Mutating a minibinder against a putative restriction endonuclease domain

The target is a bacterial putative restriction endonuclease domain-containing protein.

Target sequence: MIALTEHPQMTPEEYLEFEKTSDIKHEYIDGEIYSMAGTGGFHNIISGNLYILLRGKLGNSGCRTYFADMKVRLNEGRKFFYPDLLVTCDERDQPTNTYTDFPKVIVEVLSPSTASFDRGAKFGFYRSIPSLQEYILINSDTYLVECFRRQKEDMWLFQTYSGLEAIVG

Starting binder: SNSDFDISAFILGGFLMFLFTDADGNDVLLLFDKDGDFVAQIIKDPDGKVTVEVEDEEEFEKFLNN

In silico complex, binder last:
Amino acid sequence: MIALTEHPQMTPEEYLEFEKTSDIKHEYIDGEIYSMAGTGGFHNIISGNLYILLRGKLGNSGCRTYFADMKVRLNEGRKFFYPDLLVTCDERDQPTNTYTDFPKVIVEVLSPSTASFDRGAKFGFYRSIPSLQEYILINSDTYLVECFRRQKEDMWLFQTYSGLEAIVG
Amino acid sequence: SNSDFDISAFILGGFLMFLFTDADGNDVLLLFDKDGDFVAQIIKDPDGKVTVEVEDEEEFEKFLNN
Repeated sequence: MIALTEHPQMTPEEYLEFEKTSDIKHEYIDGEIYSMAGTGGFHNIISGNLYILLRGKLGNSGCRTYFADMKVRLNEGRKFFYPDLLVTCDERDQPTNTYTDFPKVIVEVLSPSTASFDRGAKFGFYRSIPSLQEYILINSDTYLVECFRRQKEDMWLFQTYSGLEAIVG
Repeated sequence: SNSDFDISAFILGGFLMFLFTDADGNDVLLLFDKDGDFVAQIIKDPDGKVTVEVEDEEEFEKFLNN
């Protein structure tokens, strides 16, 4: 994510209104908007394929999968992000909304420009969401998958899988 | 409503995999190649019967010979 912080401070309501008519997506952090970079081929392919397959498998389970265009709202509207893919199993998250409050799973496909932020600060923000149970980072360039799975309130299990050593039974 | 969904992700030999339980109780493994293209799915039903559905035979053979 590349910050374009020269804009005036926006309220959450002003951000949401601005975002409705914008030609590009922006993430929102504490009054400032950040333009999202264009998607790469791998980004679109994996997110889209995962969405289709998960949506088909989760059907009428009470869980919905979104990719690319669904925001997650955090901290009572002080932050809004667009994860590459999210799963919510909370009926309060309605498909007619432009954001969700109760993601259970978030998947981010890393790019060179976003890897440090997604791994560090962004996960720090996502941890504040009580419903979030799994945060998954995928880096095809380094053949690395990083999984954060919530154990208790603020305790997270961190596991990494590399191309040659990742075996799951 | 359903609240017990989880999913695991991992990489083996350049292949990206996702493992989860679907709405019917099947264990599902989704296999993608390094470009993010779907390769195959492996499904284990609650009775233990395994089904393999292959989209890309060439990439799946590479995965098996890994």

All structures and binding outcomes here are computed predictions, and none has been measured.

1. Q: What happens to binding if we mutate the binder's Asp37 to Pro? A: Predicted binding is roughly unchanged. Neither version of this loop gives a reliable placement on the target, so there are no contacts to compare. The starting design remains our best so far, the incumbent.

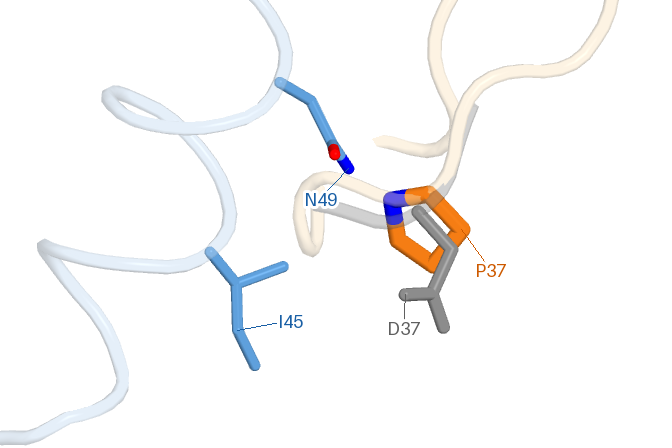
Asp37 to Pro, with the old side chain gray, the new one orange, and target residues Ile45 and Asn49 blue. These views use one predicted model apiece and draw its polar contacts as dashes; a bond that most other predictions lack is treated as absent in the text.

2. Q: With Ser8 to Tyr, would you call the binder stronger or weaker? A: Stronger, by prediction, and this mutant becomes the incumbent. The binder now takes up a definite position, with Tyr8 on its first strand lying against the target's Arg149. A longer side chain may help seat that strand.

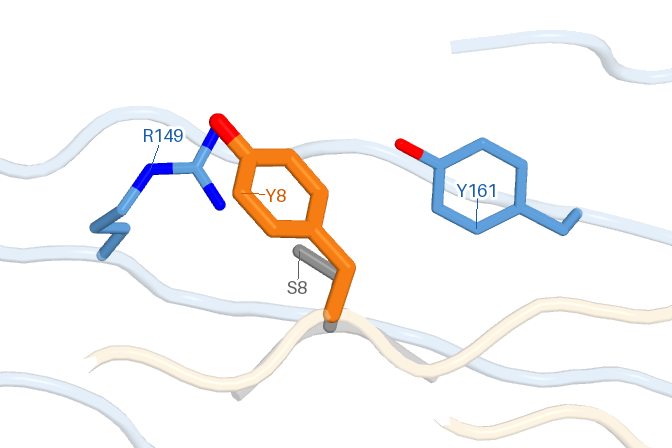
Ser8 to Tyr, with target residues Arg149 and Tyr161.

3. Q: Were the binder to carry Phe32 to Arg, how would it fare? A: Likely far worse than the incumbent. Phe32, on the third strand, rests against Asn49 and Leu53 of a target helix. With arginine the binder's placement becomes uncertain, plausibly because a charge suits the greasy leucine surface poorly.

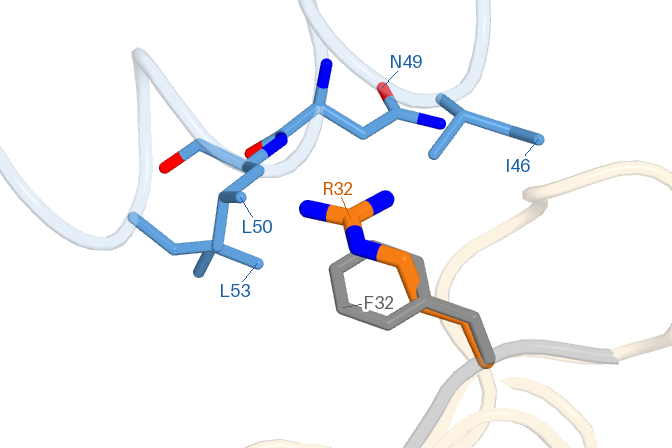
Phe32 to Arg, laid onto the earlier design's pose, with target residues Ile46, Asn49, Leu50 and Leu53.

4. Q: What does Phe38 to Val do to affinity? A: It raises predicted affinity, and we keep it. The loop phenylalanine met only the target's Leu53, whereas valine meets both Leu53 and Asn49. The compact side chain may fit the helix better, although the binder's Phe32 loses its own contact with Leu53.

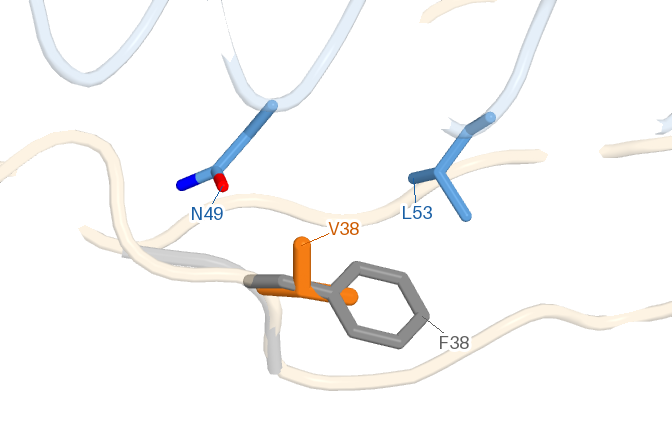
Phe38 to Val, with target residues Asn49 and Leu53.

5. Q: Is the Ser1 to Arg mutant a stronger binder? A: No, it is predicted to bind about as well, so Ser1 stays. Serine grazes the target's Ser61, and arginine merely extends that glancing contact to Asn60 and Gly62.

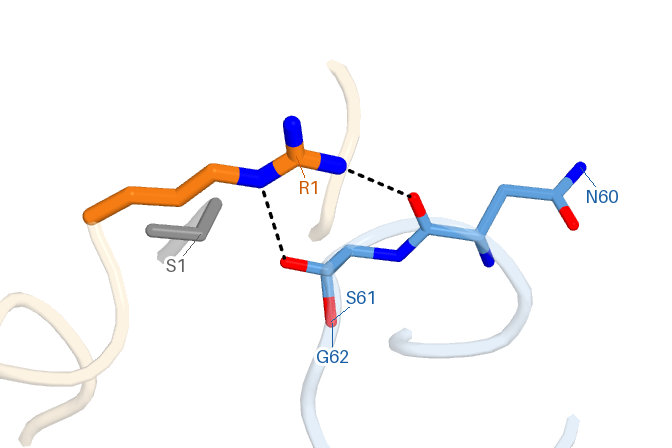
Ser1 to Arg, with target residues Asn60, Ser61 and Gly62.

6. Q: What happens if we go with Phe18 to Val? A: Predicted binding gets much weaker. From the second strand, Phe18 reaches the target's Leu50 and Ile138. The valine mutant has no dependable placement, perhaps because its side chain is too short to bridge those hydrophobic residues.

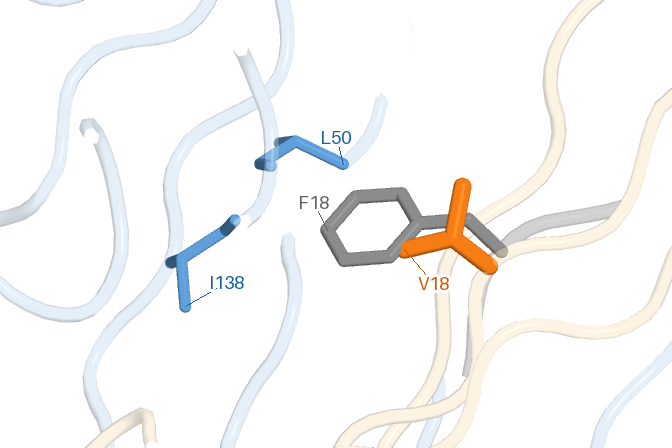
Phe18 to Val, with target residues Leu50 and Ile138.

7. Q: Would Ile11 to Arg make a stronger or weaker binder? A: Much weaker, as modelled. Ile11, on the first strand, nestles against the target's Tyr143, Leu144, Val145 and Ser162, and arginine retains only Tyr143. The binder's Phe5 and Phe32 pick up the target's Lys104 and Leu53 respectively, but this apparently cannot offset putting a charge on a largely nonpolar patch.

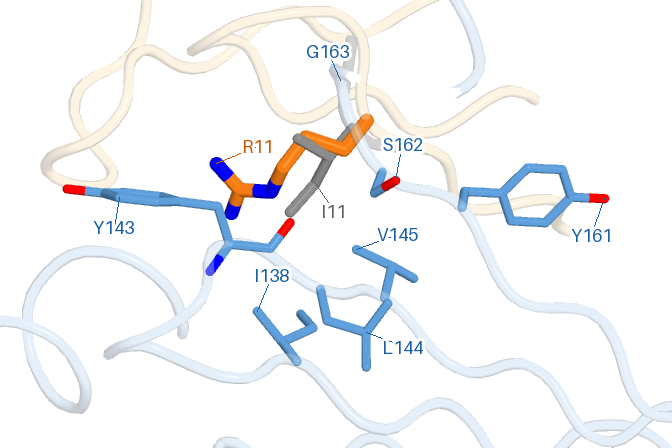
Ile11 to Arg, with target residues including Tyr143, Leu144, Val145 and Ser162.

8. Q: How would a binder carrying Asp6 to Arg fare against the incumbent? A: Likely better, and it takes over. Asp6, in the opening loop, formed a salt bridge with the target's Arg149, while arginine puts like charges side by side, which would normally repel. The binder's Phe5 gains a contact with the target's Lys104, but the contacts at position 6 do not explain the improvement.

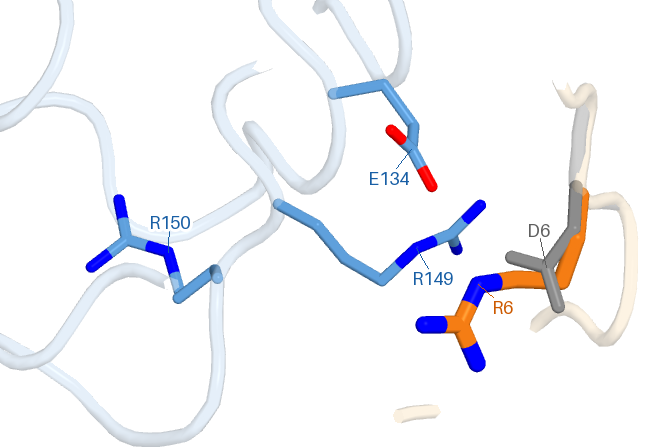
Asp6 to Arg, with target residues Glu134, Arg149 and Arg150.

9. Q: What does Phe5 to Asp do to affinity? A: It lowers predicted affinity sharply. This loop phenylalanine sits among the target's Leu58, Val87, Lys104 and Val105, and with aspartate the binder finds no convincing position. A small charged group is probably a poor replacement for a ring in such mostly nonpolar surroundings.

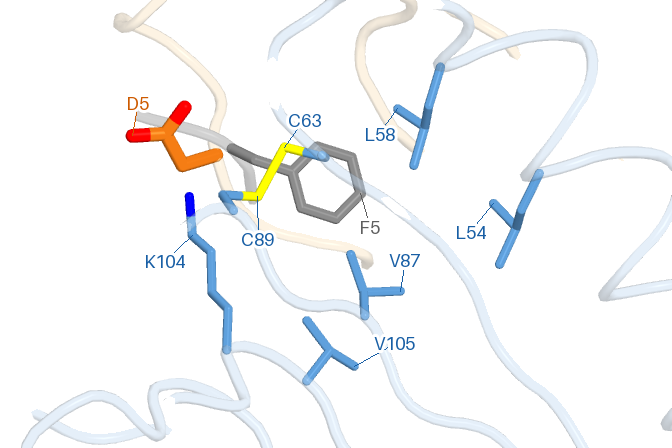
Phe5 to Asp, with target residues including Leu58, Val87, Lys104 and Val105.

10. Q: Is the Phe20 to Val mutant a stronger binder? A: No, it is predicted to be far weaker. Phe20, on the second strand, spans the target's Leu54, Lys57 and Leu58, while valine reaches only Leu54. Elsewhere the binder's Asn2, Ile7 and Phe32 gain contacts, but Phe5 loses the target's Lys104 and Ala23 its Leu58. The ring's reach seems to matter.

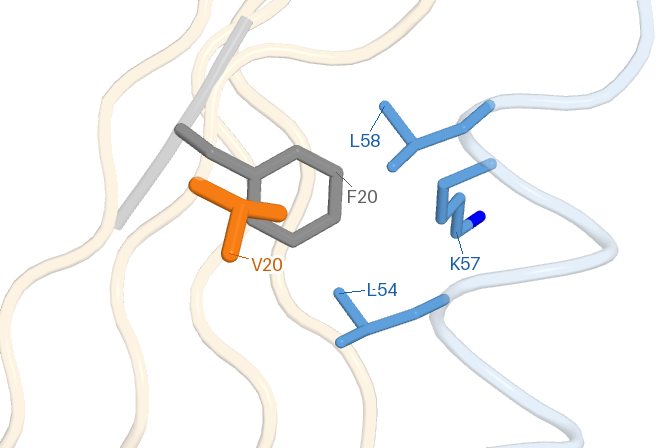
Phe20 to Val, with target residues Leu54, Lys57 and Leu58.

11. Q: What happens to binding with Phe18 to Tyr? A: It is expected to get much weaker. Tyrosine adds only a hydroxyl to the ring that meets the target's Leu50 and Ile138, yet the binder can no longer be placed reliably. Taken with the valine result, this suggests a site that needs both bulk and a nonpolar tip.

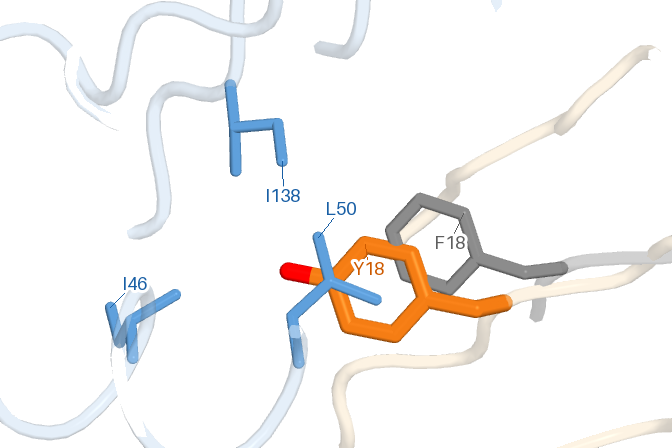
Phe18 to Tyr, with target residues Ile46, Leu50 and Ile138.

12. Q: After Ile7 to Leu, would you call the binder stronger or weaker? A: Stronger in the prediction, making it the incumbent. Leucine keeps this loop position's contacts with the target's Leu54 and Val105 and adds Ile136, while its backbone hydrogen bond switches from the target's Arg149 to Glu134. The two side chains are the same size, so shape probably makes the difference.

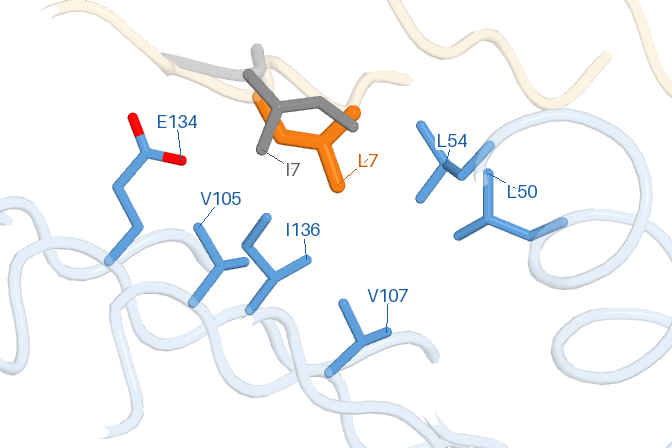
Ile7 to Leu, with target residues including Leu54, Val105, Glu134 and Ile136.

13. Q: Were the binder to carry Ala23 to Glu, how would it fare? A: Likely on par with the incumbent, so Ala23 stays. Both loop residues touch the target's Ser61 and form a backbone-to-backbone hydrogen bond with its Lys57. Glutamate trades packing against the target's Asn60 for a hydrogen bond to that residue's backbone and adds Leu58 and Gly59, with no evident net benefit.

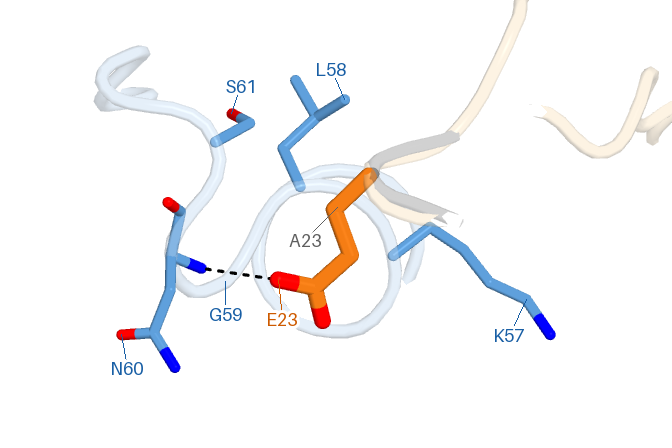
Ala23 to Glu, with target residues Lys57 through Ser61.

14. Q: What does Tyr8 to Glu do to affinity? A: It leaves predicted affinity about the same, and we retain Tyr8. Tyrosine leans on the target's Arg149, whereas glutamate only brushes it. The ring therefore looks dispensable in this background. Opposite charges may compensate, although no salt bridge appears.

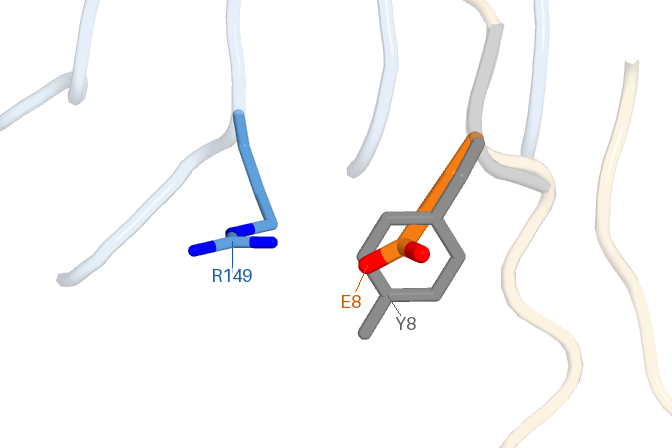
Tyr8 to Glu, with target residue Arg149.

15. Q: Is the Val38 to Gly mutant a stronger binder? A: No, its modelled binding is far weaker. Valine's contacts with the target's Asn49 and Leu53 vanish, and the binder's Phe32 loses the target's Leu50. New contacts from binder residues Asn2, Phe5 and Gly14 do not make up for this. Glycine may both uncover the helix and loosen the loop.

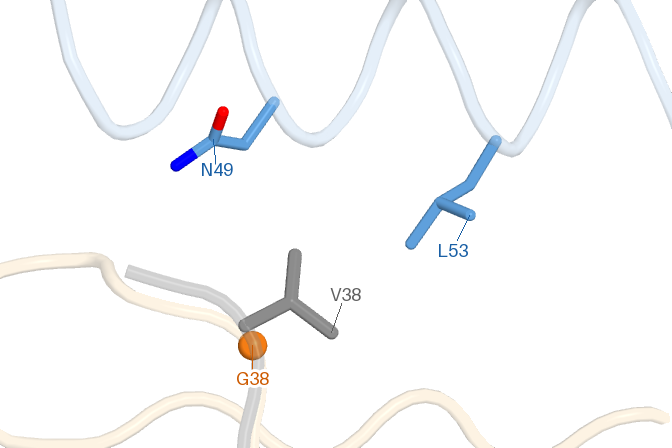
Val38 to Gly, with target residues Asn49 and Leu53.

16. Q: What happens if we go with Asn66 to Tyr? A: Predicted binding hardly moves, and the incumbent stands. The terminal asparagine has no lasting contact with the target, and tyrosine only skims its Leu164, presumably too lightly to matter.

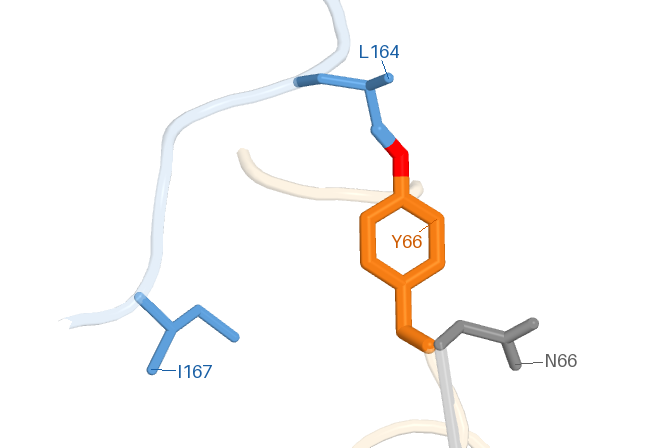
Asn66 to Tyr, with target residues Leu164 and Ile167.

17. Q: Would Asp35 to Val make a stronger or weaker binder? A: Neither, since computed binding is comparable, so Asp35 stays. Both loop residues just graze the target's Ile45. The binder's Asn2, Arg6 and Ile11 gain contacts elsewhere, without apparent effect.

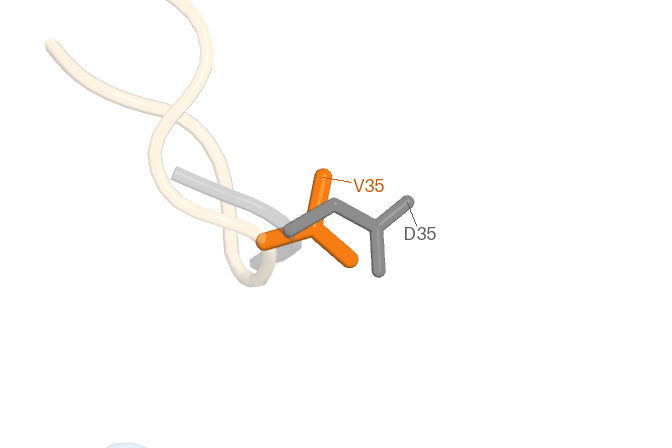
Asp35 to Val, with no target residue close enough to be drawn.

The best design overall carries Asp6 to Arg, Ile7 to Leu, Ser8 to Tyr and Phe38 to Val. It is predicted to bind far better than the start, with a confidently modelled interface.

Final binder: SNSDFRLYAFILGGFLMFLFTDADGNDVLLLFDKDGDVVAQIIKDPDGKVTVEVEDEEEFEKFLNN

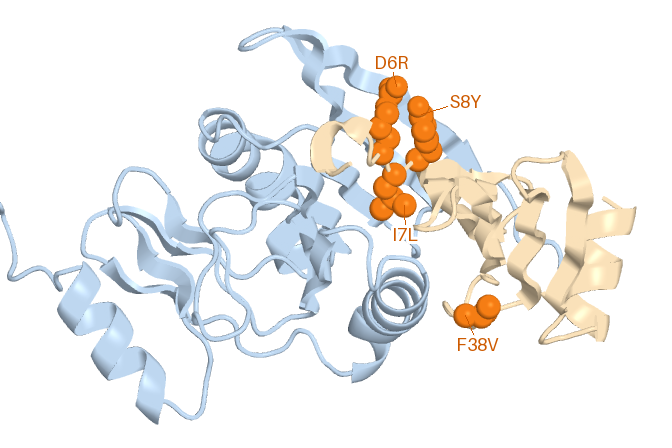
The whole final complex, with the target pale blue, the binder pale orange, and side chains that differ from the start as orange spheres.

What does this target want from a binder? The predictions favor well-fitted hydrophobic side chains. On the binder's strands, that means Phe18 against the target's Leu50 and Ile138, Phe20 across Leu54, Lys57 and Leu58, Phe32 on the helix around Leu53, and Ile11 on the stretch from Tyr143 to Val145. In the binder's loops, they favor a ring at position 5, leucine over isoleucine at 7, and valine over both phenylalanine and glycine at 38. For less clear reasons, they prefer arginine to aspartate at 6 and tyrosine to serine at 8, where glutamate does about as well as tyrosine.

The mutations tried at binder positions 1, 23, 35, 37 and 66 make little predicted difference. What the predictions argue against is putting a charge at 5, 11 or 32, shrinking the ring at 18 or 20, adding a hydroxyl at 18, or removing the side chain at 38.